The starting design is a nanobody against a bacterial MmcQ/YjbR family DNA-binding protein. Its CDR3 lies along target strands, CDR1 and CDR2 meet a target loop, and its framework helps enclose a target tryptophan. Nothing here is measured: structures and binding outcomes alike come from a model.

Target sequence: MTLESLRKFCKKLPHVTEDVKWGNDLCFLIGGKMFAVASLDPTEGHAVAFKCTPEEFASLIEVEGIIPAPYMARNHWVLLERFDALRDAEIEAQVRKSYGLVKAKLTKRALMELEAPAKRGGAETRRRSTKKNKQSKAR

Starting nanobody: QLQLVESGGGLVQAGGSMRLSCAASGFSDDAVFGWHRQAPGKQRELVAKIYDDKTTYDDSVKGRFTISRDNTKNTVYLQMNSLKVEDTAVYYCAALEFEGGLFKDYWGQGTQVTVSS

Predicted complex (target, then binder):
Amino acid sequence: MTLESLRKFCKKLPHVTEDVKWGNDLCFLIGGKMFAVASLDPTEGHAVAFKCTPEEFASLIEVEGIIPAPYMARNHWVLLERFDALRDAEIEAQVRKSYGLVKAKLTKRALMELEAPAKRGGAETRRRSTKKNKQSKAR
Amino acid sequence: QLQLVESGGGLVQAGGSMRLSCAASGFSDDAVFGWHRQAPGKQRELVAKIYDDKTTYDDSVKGRFTISRDNTKNTVYLQMNSLKVEDTAVYYCAALEFEGGLFKDYWGQGTQVTVSS
Repeated sequence: MTLESLRKFCKKLPHVTEDVKWGNDLCFLIGGKMFAVASLDPTEGHAVAFKCTPEEFASLIEVEGIIPAPYMARNHWVLLERFDALRDAEIEAQVRKSYGLVKAKLTKRALMELEAPAKRGGAETRRRSTKKNKQSKAR
Repeated sequence: QLQLVESGGGLVQAGGSMRLSCAASGFSDDAVFGWHRQAPGKQRELVAKIYDDKTTYDDSVKGRFTISRDNTKNTVYLQMNSLKVEDTAVYYCAALEFEGGLFKDYWGQGTQVTVSS
């Protein structure tokens, strides 16, 4: 896996945005929250970091080339020091899980803003079924 | 209140040395600290960063500059040796924290460093 192939994978996930911090950290976000971050400098020994469940965090940090992510470990983020620390499919699976974990913790307002109807060009609007459960009405 | 206050800048001759200080208050133990610089007409660039005992330097300053932190004084330092005219810039102390699910950065007001030939 390369930085560019990772970037292409992340952009296929719904509603993903990018940001760059301190000129070197390429951050991937859903609803304004990070789910993955990659180094733009391949020589830093930092390929990609992502959020895990506590159980996956504990098992992944036992793999050679995977460490608790600096300053993010208390939130169960791991850092791959190289892209070959896992197979490409495993990296994609973990990044997709991170995306899901982060999306699940977004506020209802943030989720509604992500799912707002796109501007229409003469086609009938099809809003995604508003599965507002009873709790969303009670907020 | 989170604050970053730089000091120690000024005028120095090429080949000389200078030490910048950054008083950092209110930051957690997990904060990343860094020094950035902005030369006239250029974009701000990272010079050095420190997290715990790990340091990273821009290639242009390796071997000449040293970032360090004194936790007892809540102060971050940039020791600059063998200064060159191209090191002339406003130097900014910065901090980075991961909180609320994203990176948040904080900036000092900057201190001018001028290297004369």

Numbering is sequential along each chain. Every mutation is in the binder, and each design is built from and compared with the reference, the best design so far.

## Positions 51 and 103

Q: Tyr51 contacts target Pro70 and Tyr71, while Phe103 spans a target patch including Lys21, Cys27 and Met34. What do Tyr51 to Asn and Phe103 to Met do?

A: They are predicted to destabilize the complex. The binder shifts, Asn51 loses Pro70 and the hydrogen bond to Tyr71, and Met103 settles against target Met34, Met72 and Trp77. Either lost ring may have helped set the orientation.

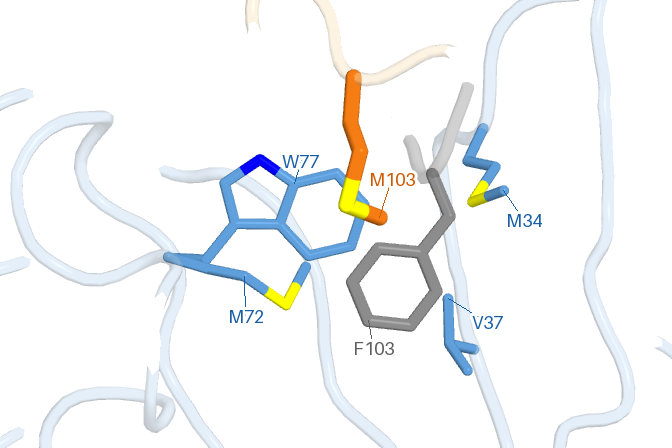
Phe103 to Met near target Met34, Met72 and Trp77, with the old binder overlaid on the new pose (old side chain gray, new orange, target blue). Only one of the repeated predictions is pictured each time, with dashes for its possible hydrogen bonds; some don't hold up in repeat predictions, and the text doesn't count them.

## Positions 54 and 102

Q: Lys54 has no lasting contact, and Leu102 rests on target Met34. How do Lys54 to Arg and Leu102 to Thr fare?

A: The pair is predicted to be advantageous and enters the reference. Arg54 only grazes target Pro70 and Thr102 keeps Met34, so the contacts leave the gain unexplained.

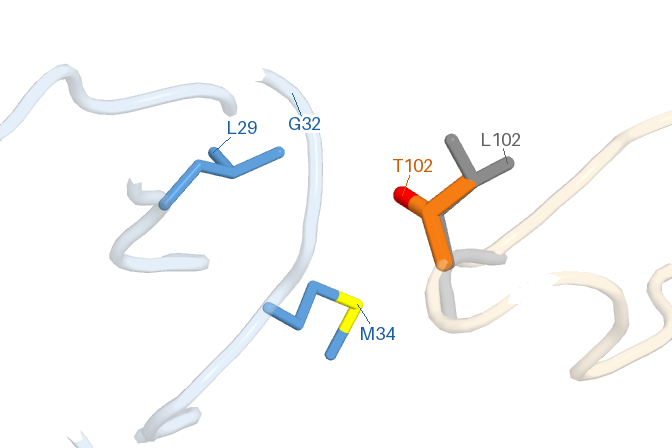
Leu102 to Thr beside target Leu29, Gly32 and Met34.

## Positions 49 and 102

Q: Lys49 lies against target Trp22, and Thr102 against target Met34. What follows from Lys49 to Val and Thr102 to Asn?

A: By the model, binding is far less likely. Val49 scarcely reaches Trp22, and Asn102 trades Met34 for a hydrogen bond to target Gly32's backbone. Lost packing at either site could be responsible.

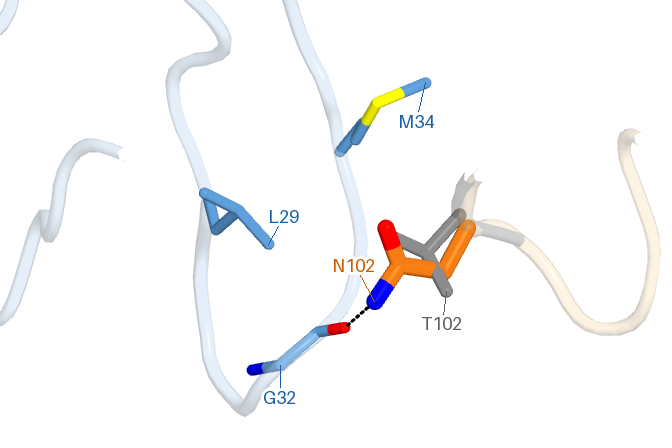
Thr102 to Asn beside target Leu29, Gly32 and Met34.

## Positions 96 and 105

Q: Leu96 touches target Trp22, and Asp105 forms a salt bridge with target Lys21. What about Leu96 to Trp with Asp105 to Glu?

A: This is predicted to be severely damaging. No reliable binding arrangement emerges; perhaps the larger side chains crowd this site.

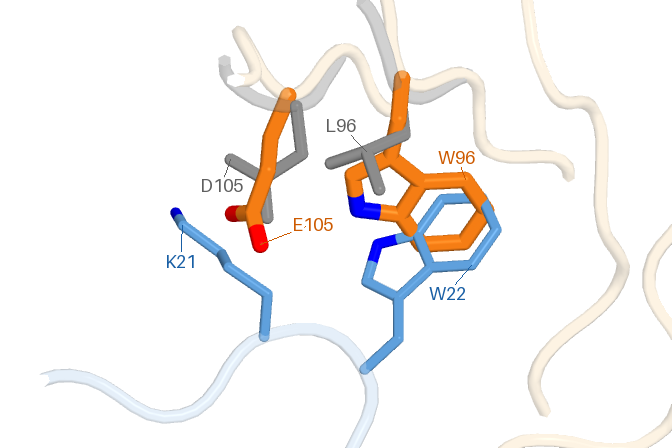
Leu96 to Trp and Asp105 to Glu, overlaid on the earlier pose near target Lys21 and Trp22.

## Position 98

Q: Phe98 nestles among target Met34, Met72, Asn75 and Trp77. What does Phe98 to Leu do?

A: It is predicted to destabilize the complex. Leu98 retains only Met72, and binder Phe103 loses target Cys27 and Met72. The broad ring probably fills this largely hydrophobic patch better.

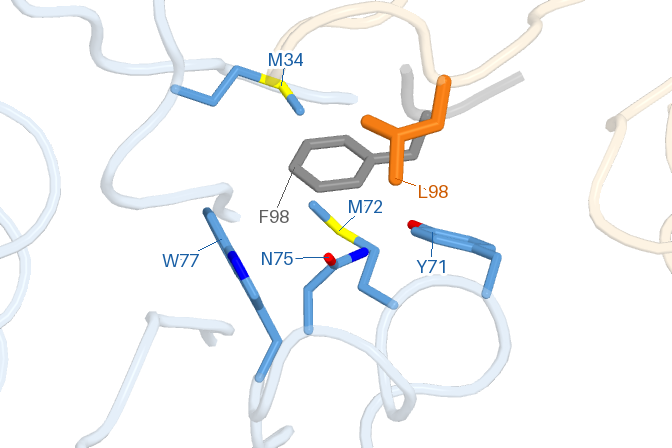
Phe98 to Leu among target Met34, Met72, Asn75 and Trp77.

## Positions 103 and 105

Q: Phe103 covers the patch around target Met34, and Asp105 pairs with target Lys21. What happens with Phe103 to Met and Asp105 to Phe?

A: The design is much less likely to bind, by the model, and cannot be placed with confidence. Losing the ring at 103, the charge at 105, or both may explain this.

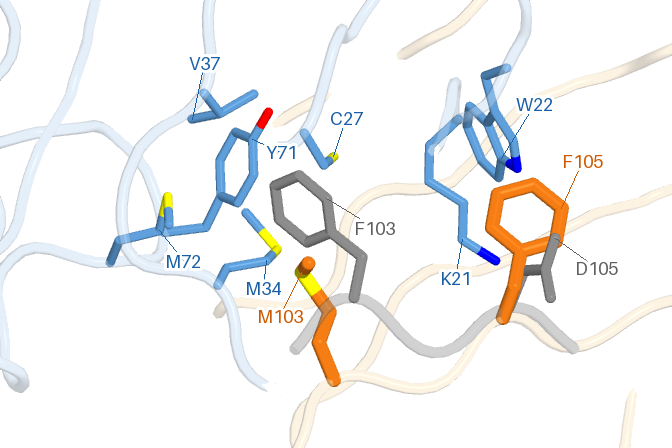
Phe103 to Met and Asp105 to Phe, overlaid on the earlier pose near target Lys21, Cys27 and Met34.

## Positions 98 and 103

Q: Both phenylalanines contact target Met34 and Met72. How does Phe98 to Leu with Phe103 to Leu compare?

A: The combination is predicted to be damaging. Leu98 holds only Met72, while Leu103 keeps target Lys21 and Met34 but loses Cys27, Tyr71 and Met72. Being hydrophobic seems insufficient without an aromatic ring's breadth.

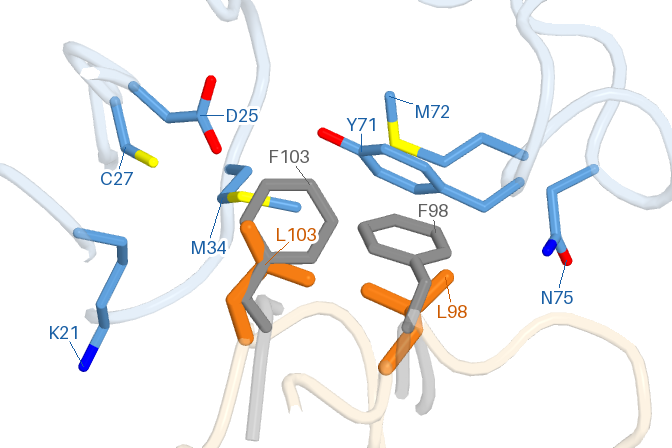
Phe98 to Leu and Phe103 to Leu near target Lys21, Met34 and Met72.

## Positions 34 and 100

Q: Gly34 skims target Trp22, and Gly100's backbone hydrogen-bonds to target Lys33. What comes of Gly34 to Val and Gly100 to Glu?

A: Strong destabilization is predicted, and the binder's placement becomes uncertain. Either glycine may provide clearance or a backbone shape that larger residues cannot.

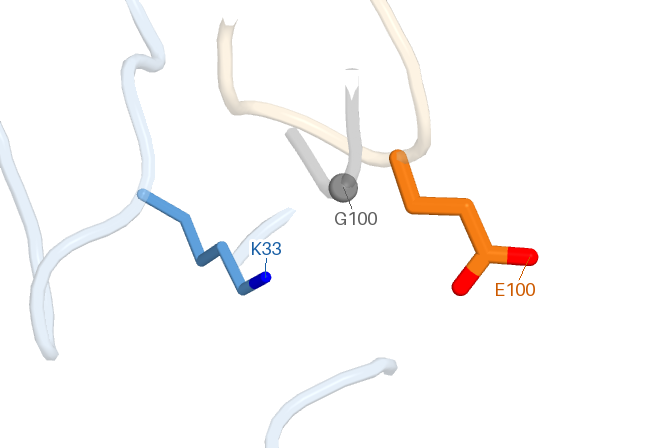
Gly100 to Glu beside target Lys33.

## Positions 33 and 103

Q: Phe33 brushes target Trp22, while Phe103 contacts target Lys21, Cys27, Met34, Tyr71 and Met72. What do Phe33 to Val and Phe103 to Pro bring?

A: They are predicted to be highly damaging. Val33 still brushes Trp22, but Pro103 keeps only Met34 and the binder shifts. Proline covers less surface and may distort CDR3.

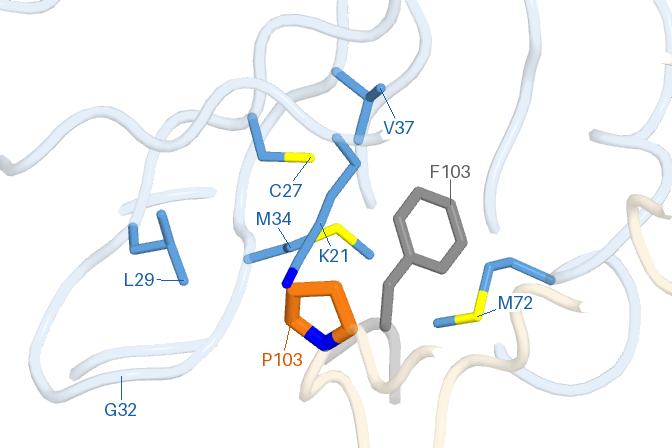
Phe103 to Pro beside target Lys21, Cys27 and Met34.

## Position 101

Q: Gly101 hydrogen-bonds to target Met34, backbone to backbone. What is the effect of Gly101 to Trp?

A: Binding becomes less likely, by the model. The bond survives and Trp101 adds packing against target Lys33 and Lys51, so contacts do not explain the decline. Loop strain is one possibility.

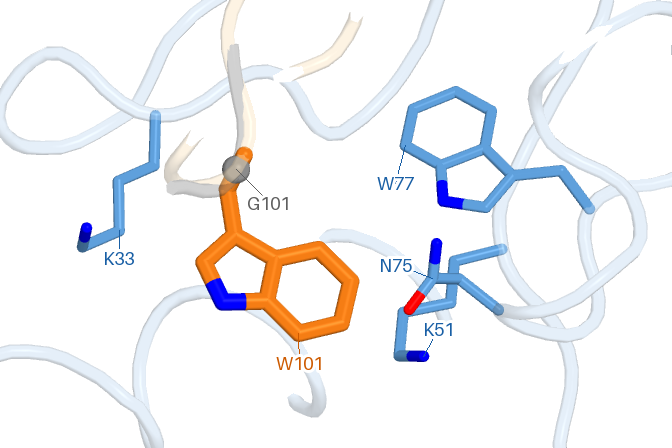
Gly101 to Trp near target Lys33 and Lys51.

## Positions 31 and 32

Q: Ala31 makes no consistent contact, and Val32 leans on target Tyr71. How do Ala31 to Tyr and Val32 to Ala fare?

A: They are predicted to stabilize the complex, and both join the reference. Tyr31 finds no regular partner and Ala32 keeps Tyr71, while binder Leu96 gains target Lys21 and Tyr71. The benefit may therefore be indirect.

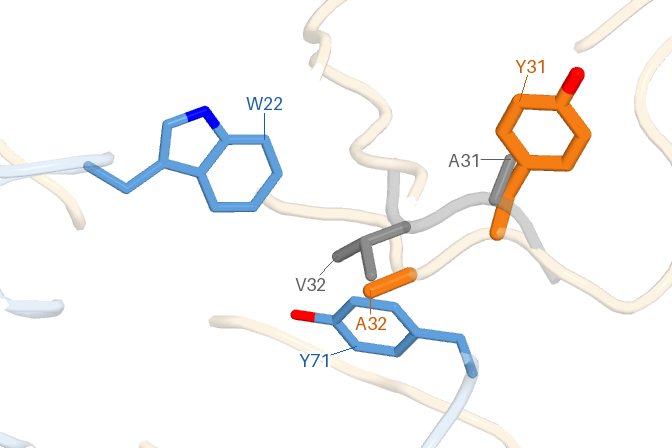
Ala31 to Tyr and Val32 to Ala near target Trp22 and Tyr71.

## Positions 54 and 98

Q: In this reference, Arg54 hydrogen-bonds to target His46 and pairs with Glu81, while Phe98 occupies its hydrophobic patch. What about Arg54 to His with Phe98 to Glu?

A: The model makes this design far less likely to bind. His54 loses both partners. Glu98 hydrogen-bonds to target Arg74 and Asn75 but gives up Met34 and Trp77. The new bonds probably cannot repay the lost packing and salt bridge.

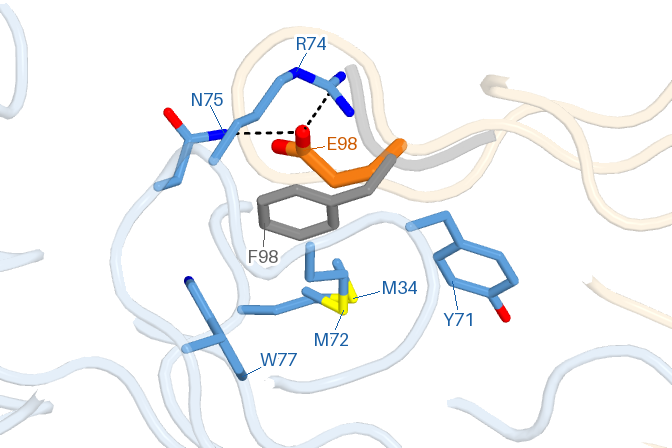
Phe98 to Glu among target Met34, Arg74, Asn75 and Trp77.

## Position 30

Q: Asp30 forms a salt bridge with target Arg74. What does Asp30 to Thr do?

A: It is predicted to be advantageous and is carried into the reference. Thr30 merely grazes target Tyr71, but binder Tyr31 now engages target His46 and Met72, and binder Lys49 pairs with target Glu44. These gains apparently outweigh the lost bridge.

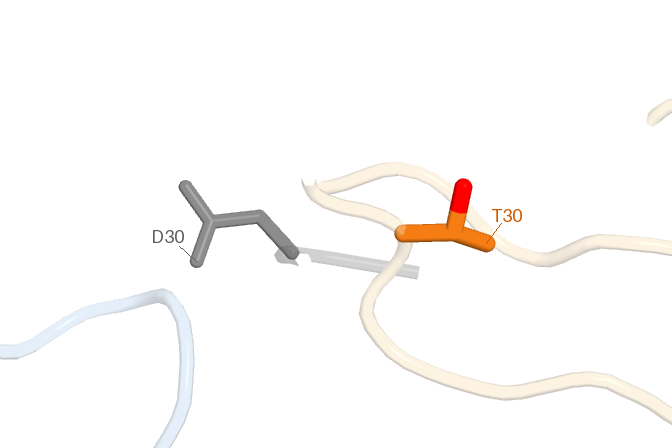
Asp30 to Thr, with the old binder overlaid on the new pose and no target residue close enough to draw.

## Positions 54 and 94

Q: Arg54 now lies against target Glu44 and Leu79, bonds to Gly45's backbone and pairs with Glu81. Binder Ala94 touches target Trp22. What follows from Arg54 to Lys and Ala94 to Ser?

A: The complex is predicted to be greatly destabilized. Ser94 keeps Trp22, but Lys54 only skims target Glu44 and His46. Charge alone may not replace arginine's branched, hydrogen-bonding tip, though serine's polarity could also contribute.

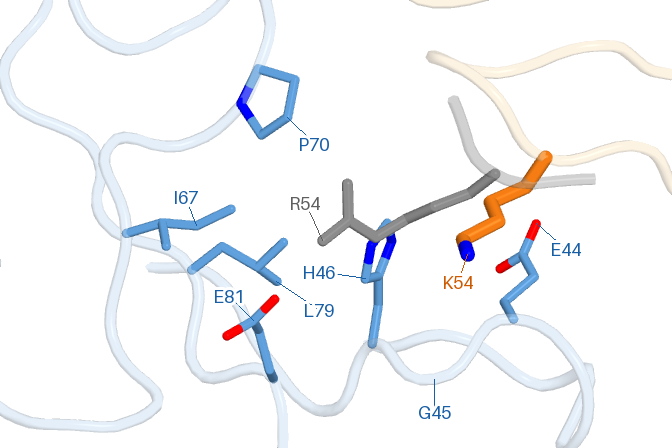
Arg54 to Lys near target Glu44, Gly45, Leu79 and Glu81.

## Positions 31 and 52

Q: Tyr31 hydrogen-bonds to target His46 and touches Met72, while Asp52 rests on target Pro70. How do Tyr31 to Met and Asp52 to Gly compare?

A: Severe damage is predicted. Neither new residue holds a contact, and binder Arg54 loses target Glu44 and Gly45. The original pair may help position CDR2.

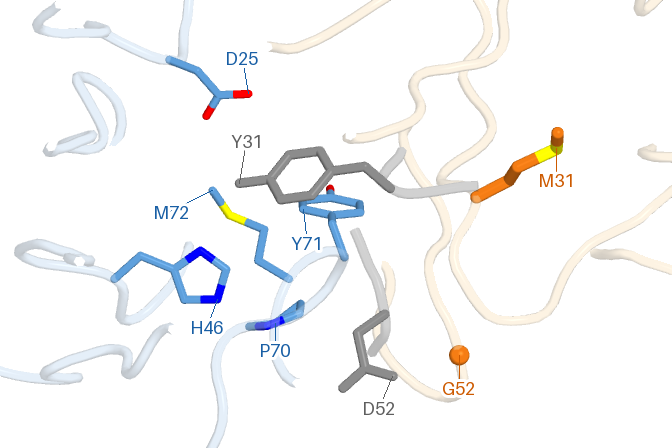
Tyr31 to Met and Asp52 to Gly near target His46, Pro70 and Met72.

## Position 34

Q: Binder Gly34 lightly contacts target Trp22. What happens with Gly34 to Ala?

A: The design is less likely to bind, by the model. Ala34 presses against Trp22, but binder Leu46 loses that ring. Even a methyl group may disturb how the tryptophan sits.

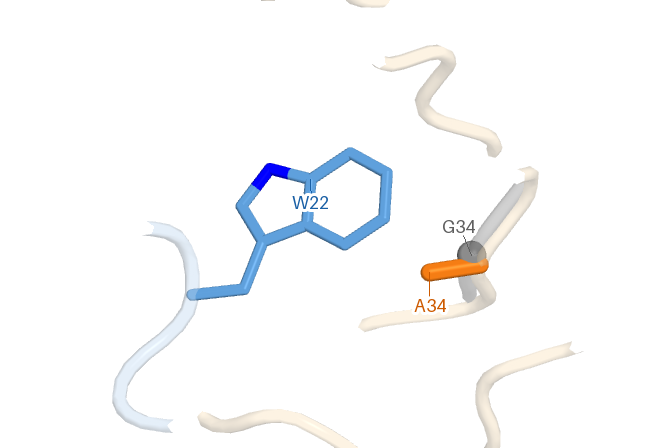
Gly34 to Ala beside target Trp22.

## Positions 31 and 102

Q: Tyr31 engages target His46 and Met72, and Thr102 skirts target Leu29, Gly32 and Met34. What comes of Tyr31 to Ala and Thr102 to Ser?

A: They are predicted to destabilize the complex sharply. Ala31 only brushes target Tyr71, Ser102 stays peripheral, and CDR2 loses hydrogen bonds to target Asp41, Gly45 and Pro70. The missing tyrosine is a plausible cause, although its effect is not isolated.

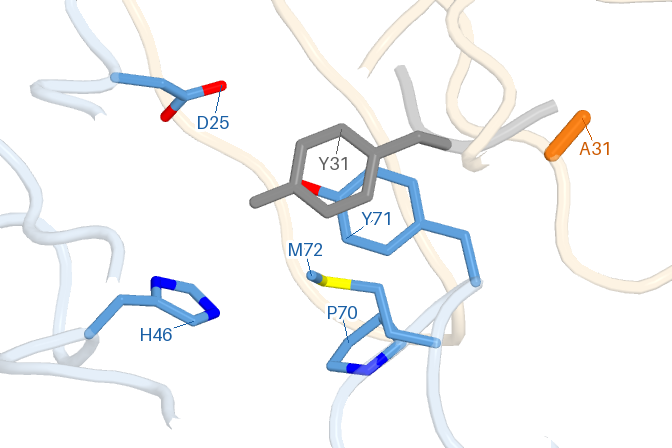
Tyr31 to Ala near target His46, Tyr71 and Met72.

## The final design

The best design carries Asp30 to Thr, Ala31 to Tyr, Val32 to Ala, Lys54 to Arg and Leu102 to Thr. By the model, it is far more likely to bind than the start, and its interface is predicted with confidence.

Final nanobody: QLQLVESGGGLVQAGGSMRLSCAASGFSDTYAFGWHRQAPGKQRELVAKIYDDRTTYDDSVKGRFTISRDNTKNTVYLQMNSLKVEDTAVYYCAALEFEGGTFKDYWGQGTQVTVSS

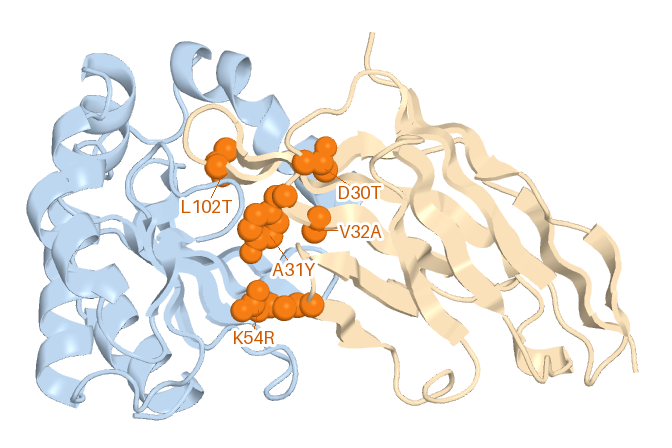
The final complex, with the target pale blue, the binder pale orange and the mutated side chains as orange spheres.

The predictions favor aromatic rings at binder positions 98 and 103 around target Met34, with glycines at 100 and 101 making backbone bonds to that strand. Target Trp22 is best enclosed by binder His36, Leu46, Lys49, Ala94, Leu96 and Trp107, with Gly34 leaving room. Arginine at binder position 54 suits target Glu44 and Glu81, tyrosine at 31 reaches target His46, and Tyr51 and Asp52 cover target Pro70. Threonine is preferred to aspartate at 30.

Many of these preferences rest on paired mutations. With that caution, the predictions argue against crowding target Trp22, replacing the interface glycines, shortening binder Arg54, or exchanging the contacting rings for aliphatic or polar side chains.